Designing a minibinder against an AsnC-type helix-turn-helix protein

This site asked a binder to cover exposed aromatic and aliphatic side chains while accommodating the charged and polar groups scattered among them. It lay across helices and loops of an HTH AsnC-type domain-containing protein from the TACK group of archaea.

Target sequence: MARRPREYLDELDKKILNMLQKDGRLSFTDIAKKLKIPQSTARFKVLNLISRGYIKKFVAIPDYEKIGYPYALVMLLDVDLNKISDIMGELENMEEIHHVLQTTGRHDLVAIFMAASLQHINEIVKKVKTMPGIKGAEVLVVTGRLIISPGVPVK

Starting binder, 68 residues: SSAKEEADRMLKELVDIFQNTTGPLSDDANKLIHDFMKLLHKNMSDEEIDERTQILLAAYEAYLAKRQ

Backbone model:
């Protein structure tokens, strides 16, 4: 079996990815100045990284408490494996969803939600527990601050 | 020079690829992009790089617009 083509992330690509993970608002001019490259090169490389799928999207990470979502909950789910795709689709469509993870171990899925109130938590839990194929659920309400540290170094 | 001639050959090829591709770029096309940029960065001044990359970018942006 032939090896895959070698990695096409050059050193500038890696630097750009690291910079944008820390500040997604950097303009092409900012990137060009910091890396001492032409603006056209910075623009091309960023557009190419997006087109190749290395950059999925640009989003803001808000302060969830300030925007009305002071609660987070984790649901550990046991599911009928024949229904797992349907369940993941339903979870993905919930506006409160923050993460859906398929895991090894005692449970099949981990779902993380943001919620506006204790009443909202109860509504989320009821909706998930009543999805066809849910066999069990453990609910963990987050009692401390949620820390979000997106990004990983590109080496 | 030989590096400029090779870079201009690669640029013409990339422009043709961008003009004639309607879907995702092939692995060979992405490799050519990488090799082209490496050749420019290794052998040319910022002005010479920018001149060629502006041509590439125009063709690439037109290609991206077709995919939307």

All structures were computed, and so was every verdict on whether a change helped, hurt or maintained binding; nothing was measured. The binder faced the target with helices 2 and 3. Each round made substitutions in the parent, the best binder so far, which stayed in place unless a variant outranked it.

Round 1, D27M/T53Y, ranked far lower than the parent. The binder's Asp27, in helix 2, had only grazed the target's Tyr8, while Thr53, in helix 3, had rested against the target's Ser40. The variant could not be placed reliably. Tyrosine may have been too large for the threonine's space.

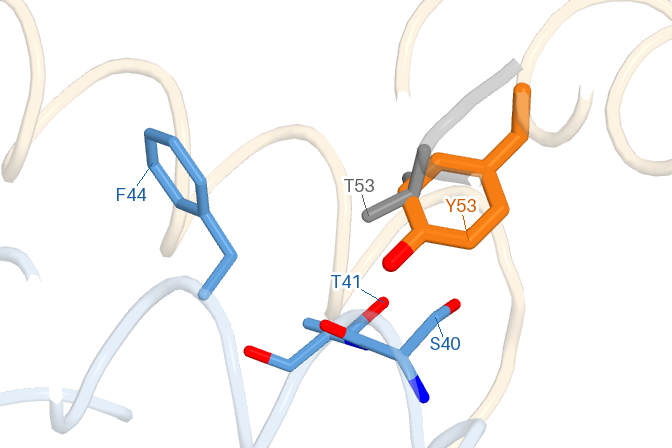
T53Y overlaid on the parent's pose near target Ser40, Thr41 and Phe44, with the old side chain gray, the new one orange and target residues blue. Each close-up shows one of several predicted models, with close polar atoms joined by dashes; the text counts only contacts that most of the models share.

In round 2, K38E/L64Y was predicted to bind worse. Lys38 in the binder's helix 2 had no lasting contact, but Leu64 in helix 3 had met the target's Leu47. With the variant's position uncertain, the loss could have reflected either the charge reversal or the disturbed leucine pair.

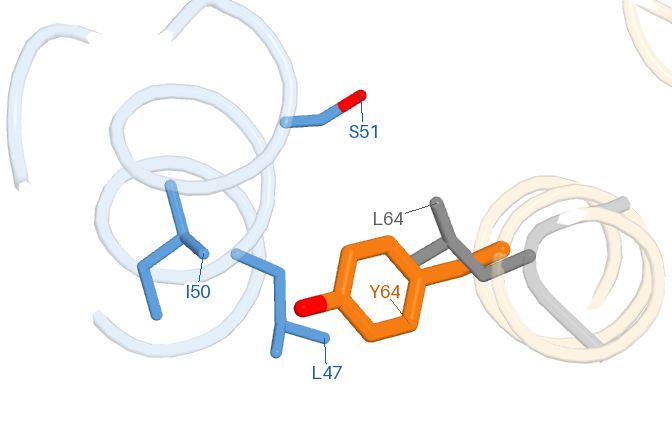
L64Y beside target Leu47, Ile50 and Ser51.

Round 3 tried N30Y/D50I, which came out behind in the prediction. The binder's Asn30, in helix 2, had brushed the target's Tyr8, Asn48 and Arg52. Asp50, in helix 3, had touched the target's Pro38 and hydrogen-bonded to Ser40, a bond isoleucine's side chain cannot make. No dependable binding geometry emerged.

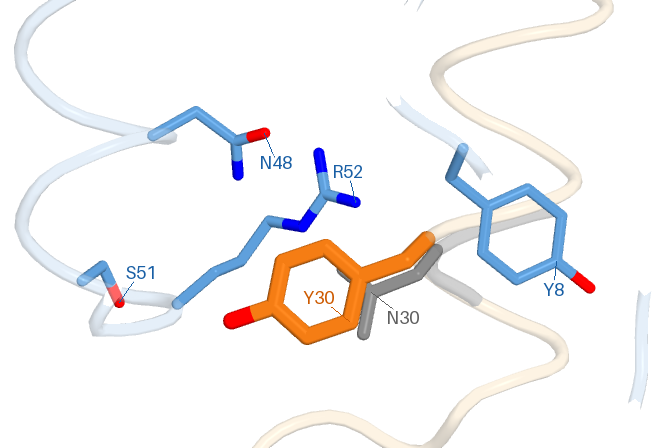
N30Y overlaid on the parent's pose near target Tyr8, Asn48 and Arg52.

K31L/L57Y, in round 4, ranked much lower. The binder's Lys31, in helix 2, had lain against the target's Tyr8, and Leu57, in helix 3, had fitted among the target's Ser40, Arg43 and Phe44. Crowding by tyrosine there was plausible, though the model was too uncertain to show it.

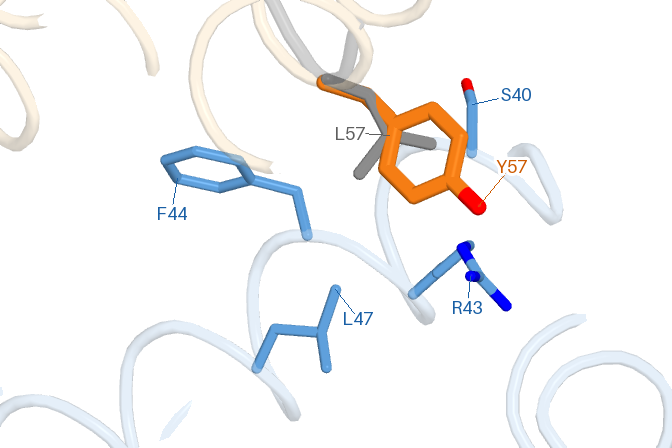
L57Y overlaid on the parent's pose near target Ser40, Arg43 and Phe44.

Round 5, N30E/L56F, was predicted to bind worse. It put a charge at the binder's lightly engaged position 30 and enlarged Leu56, a helix 3 residue touching the target's Phe44. The complex was poorly defined, offering no evidence that the two rings could stack.

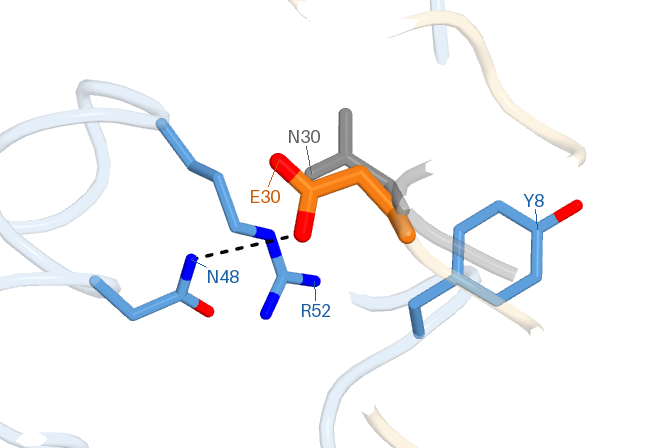
N30E near target Tyr8, Asn48 and Arg52.

In round 6, K31L/Y60R came out far behind. The binder's Tyr60, in helix 3, had covered the target's Phe44, Leu47 and Asn48 and hydrogen-bonded to the last. Arginine probably suited this largely nonpolar patch poorly, but no credible pose resulted, and K31L had now appeared in two large losses.

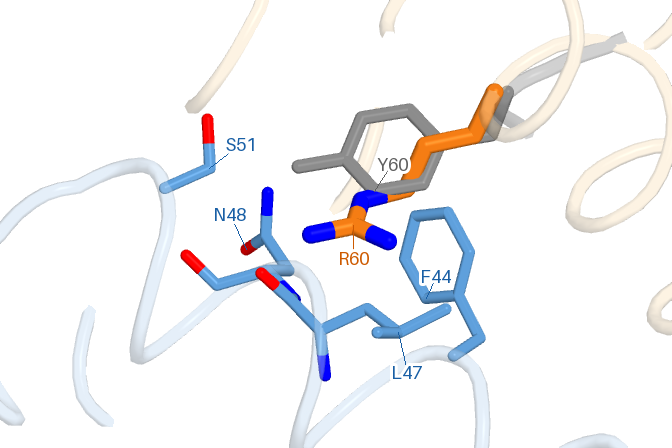
Y60R overlaid on the parent's pose near target Phe44, Leu47 and Asn48.

M37Q/Q54N/L57Y ranked far lower in round 7. The binder's Met37, in helix 2, had touched the target's Thr41, and Gln54, in helix 3, the target's Ser40. The first became more polar, the second shorter, and the placement doubtful. The repeated setback with L57Y, now without K31L, added suspicion of bulk at 57.

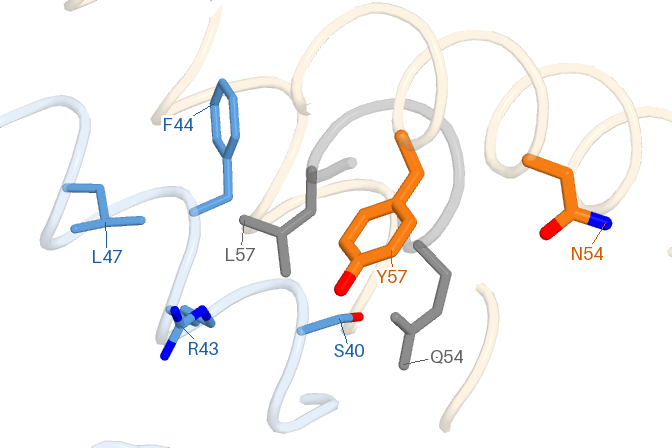
L57Y and Q54N overlaid on the parent's pose near target Ser40, Arg43 and Phe44.

Round 8, N30Q/K42E, ranked higher and became the parent. Where asparagine had made only glancing contact, the binder's Gln30 hydrogen-bonded to the target's Asn48 and leaned against Arg52, presumably helped by its extra methylene. Binder Met37 also traded the target's Thr41 for Phe44. Position 42 in helix 2 made no steady contact before or after, though an indirect contribution remained possible.

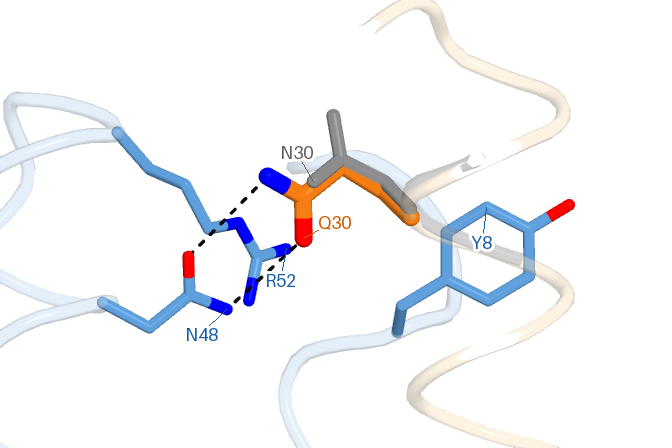
N30Q near target Tyr8, Asn48 and Arg52.

I33V/L56R was predicted to bind much worse in round 9. The binder's Ile33, in helix 2, and Leu56 had both pressed against the target's Phe44. Shortening one and charging the other probably spoiled the ring's nonpolar surroundings, although the variant's arrangement was unresolved.

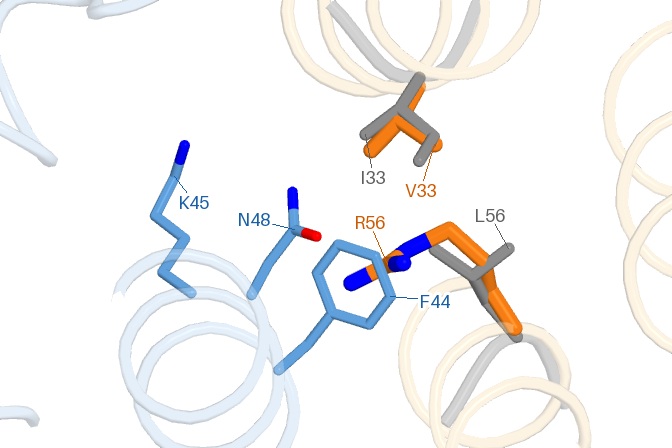
I33V and L56R overlaid on the parent's pose near target Phe44, Lys45 and Asn48.

Round 10, F18L/E61D, ranked about level and was not kept. Binder position 18, in helix 1, lost touch with the target's Phe44. In helix 3, Asp61 retained glutamate's salt bridge to the target's Arg43 but no longer reached Leu47. New contacts may have compensated: binder His41 hydrogen-bonded to the target's Thr41, and binder Asp46 replaced Asp50 against the target's Pro38.

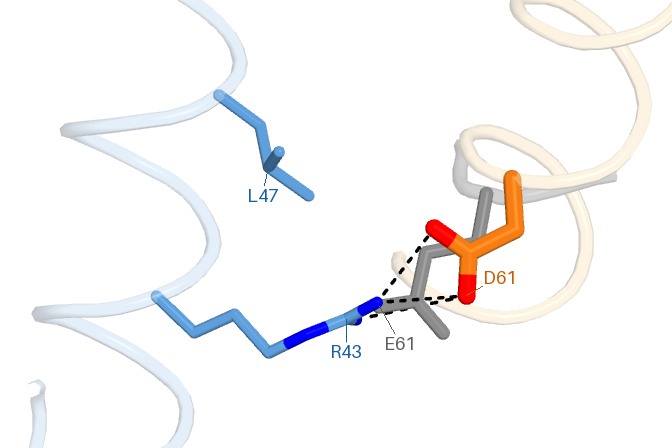
E61D beside target Arg43 and Leu47.

In round 11, D27N/I49A/L56K came out far behind. In this parent, the binder's Asp27 formed a salt bridge with the target's Arg6, and Ile49, in helix 3, touched the target's Pro38. The substitutions removed that charge, trimmed that contact surface and again put a cation where leucine had met the target's Phe44. Any could have mattered, and no trustworthy pose was found.

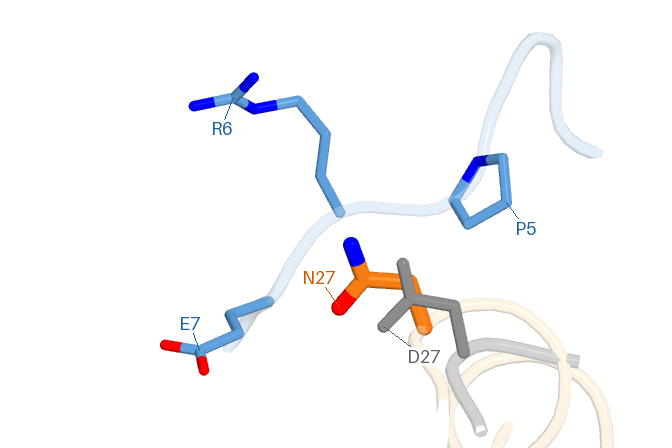
D27N near target Pro5, Arg6 and Glu7.

Round 12, M37F/D46M, was predicted to bind better and was carried forward. The binder's Met37 had touched only the target's Phe44, whereas Phe37 spanned Thr41, Phe44 and Lys45. In helix 3, Asp46 had skimmed the target's Lys36 and Pro38; Met46 settled against both and Ile37. Both substitutions probably buried more nonpolar surface, including the carbon stems of the lysines, but their shares could not be separated.

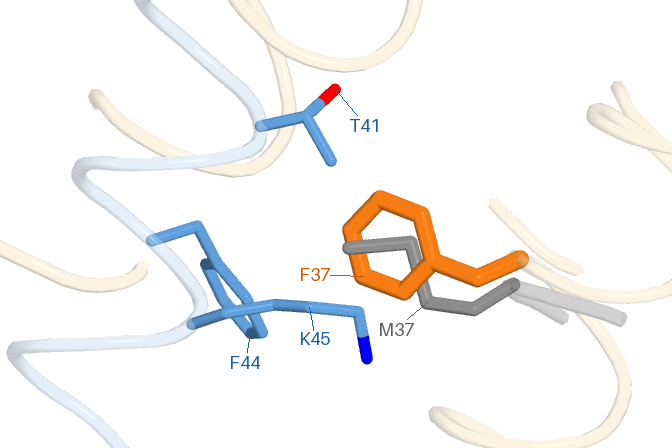
M37F against target Thr41, Phe44 and Lys45.

Q19K/H34F/Y60F came out ahead in round 13 and became the parent. In the binder's helix 2, His34 had touched only the target's Tyr8, while Phe34 extended over Leu9 and Asp10 too. Binder Phe60 still covered the target's Phe44, Leu47 and Asn48, without the hydrogen bond, and binder Thr53 gained a bond to the target's Thr41. Position 19 in helix 1 stayed out of contact. Broader loop coverage was a plausible, unisolated cause.

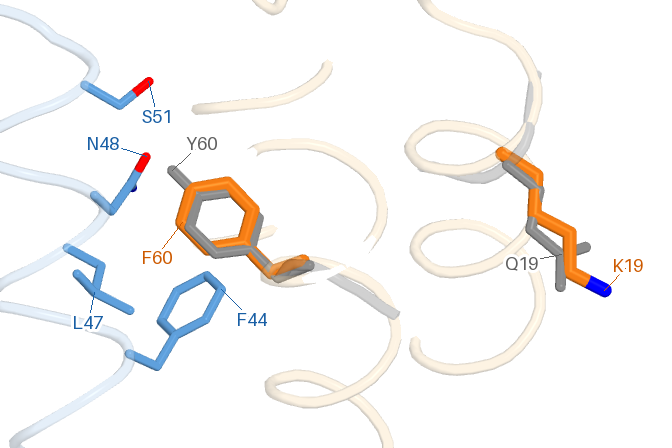
Y60F and Q19K, shown with target Phe44, Leu47 and Asn48.

Round 14, I33V/D50A, ranked far lower, with no well-defined complex. It shortened the binder's Ile33 beside the target's Phe44 and removed the carboxylate that bonded to the target's Ser40. Each position had featured in an earlier loss, so both remained suspects.

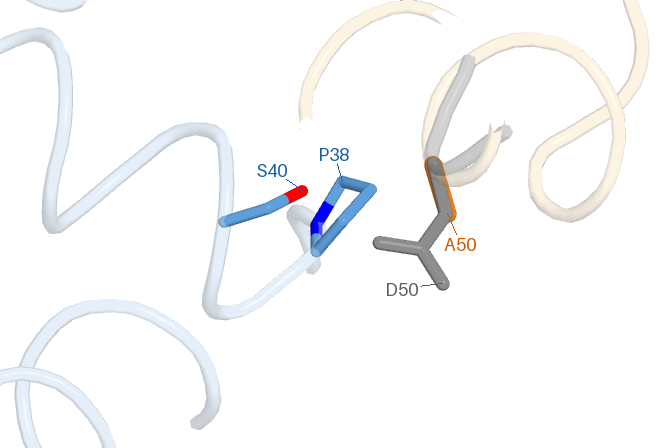
D50A overlaid on the parent's pose near target Pro38 and Ser40.

In round 15, Q30E/L56V/E61Q was predicted to bind worse. The binder's Glu30 kept the bond to the target's Asn48 and added a salt bridge to Arg52, but left Tyr8. Binder Val56 still touched the target's Phe44, and Gln61 kept the target's Leu47 while losing the bridge to Arg43. The new ion pair apparently did not repay the other changes.

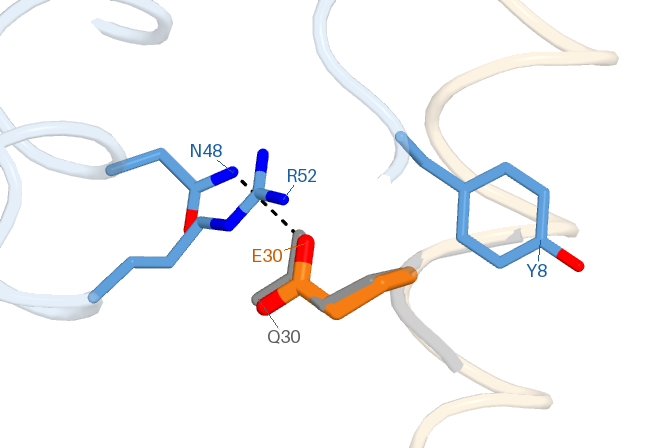
Q30E near target Tyr8, Asn48 and Arg52.

F34I/L57W came out far behind in round 16. The binder's Ile34 touched the same loop residues as phenylalanine had. Trp57, however, kept only the target's Arg43, losing Ser40 and Phe44. Binder Glu61 left the target's Leu47, while Gln54 picked up Ser40. As with tyrosine, a large ring seemed not to fit the leucine's space.

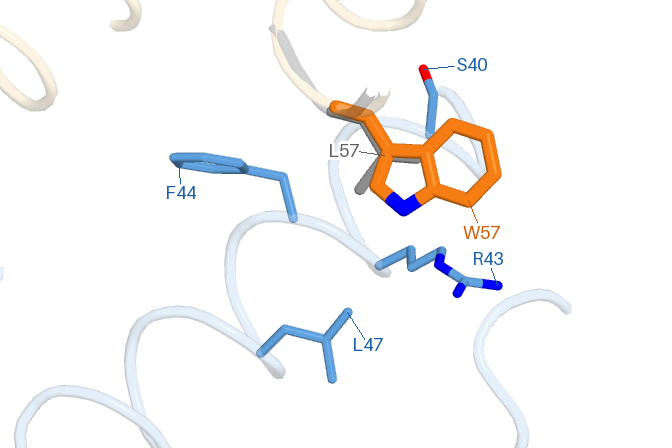
L57W near target Ser40, Arg43 and Phe44.

Round 17, D27E/Q30N/F60Y, ranked about the same, and the parent stayed. The binder's Tyr60 regained its hydrogen bond to the target's Asn48 as Asn30 lost its own, keeping contact with Tyr8 and Arg52. One bond may have stood in for the other. Binder Glu27 approached the like-charged target Glu7, where aspartate had grazed Tyr8.

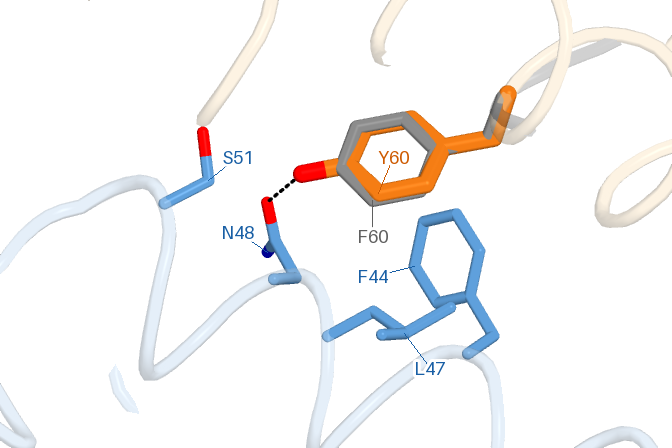
F60Y beside target Phe44, Leu47 and Asn48.

K31E/H41R ranked lower in round 18. The binder's Glu31 touched the target's Tyr8 as lysine had. In helix 2, binder Arg41 exchanged histidine's contact with the target's Leu12 for a salt bridge to Asp10. The contacts did not clearly explain the loss; an exposed ion pair may have been worth less than the packing it replaced.

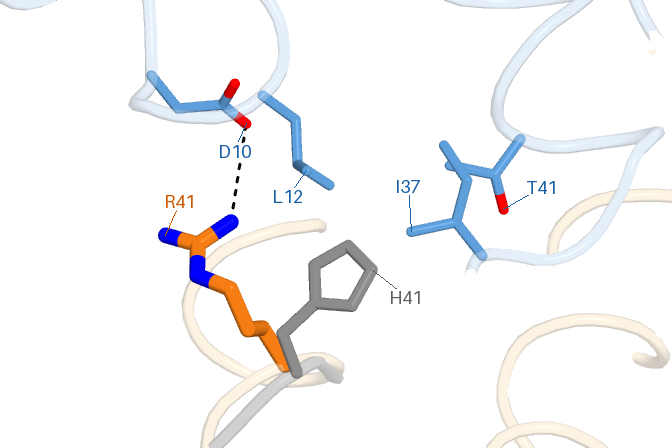
H41R near target Asp10 and Leu12.

The best design overall came from round 13 and carried Q19K/N30Q/H34F/M37F/K42E/D46M/Y60F. It ranked far higher than the start, with a confidently predicted interface.

Final sequence: SSAKEEADRMLKELVDIFKNTTGPLSDDAQKLIFDFFKLLHENMSMEEIDERTQILLAAFEAYLAKRQ

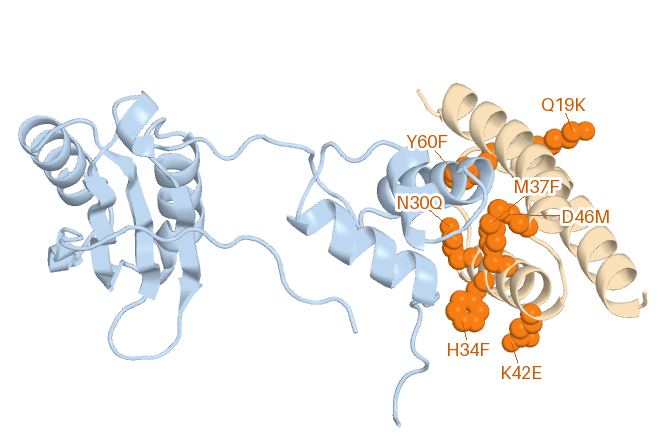
The final complex, with the target pale blue, the binder pale orange and side chains that differ from the start as orange spheres.

The predictions favored a nonpolar enclosure for the target's Phe44, built from the binder's Ile33, Phe37, Leu56, Leu57 and Phe60, with Phe18 apparently more dispensable. They also favored hydrophobic cover for the target's loops: binder Phe34 over Tyr8 to Asp10, and Met46 and Ile49 around Pro38. Binder Lys31, His41 and Leu64 covered the target's Tyr8, Leu12 and Leu47, respectively.

Among polar contacts, the preferred designs paired binder Asp50 with the target's Ser40, Thr53 with Thr41, an acid at 61 with Arg43, and Arg67 with Ser51. The target's Asn48 accepted either Gln30 or Tyr60 as a partner. The predictions argued against large rings at binder positions 53 and 57, charge or a change of size at 56, shortening Ile33, replacing Lys31 or Asp50, and trading existing contacts for new salt bridges. Every substitution was tested in company, so these preferences remain inferences.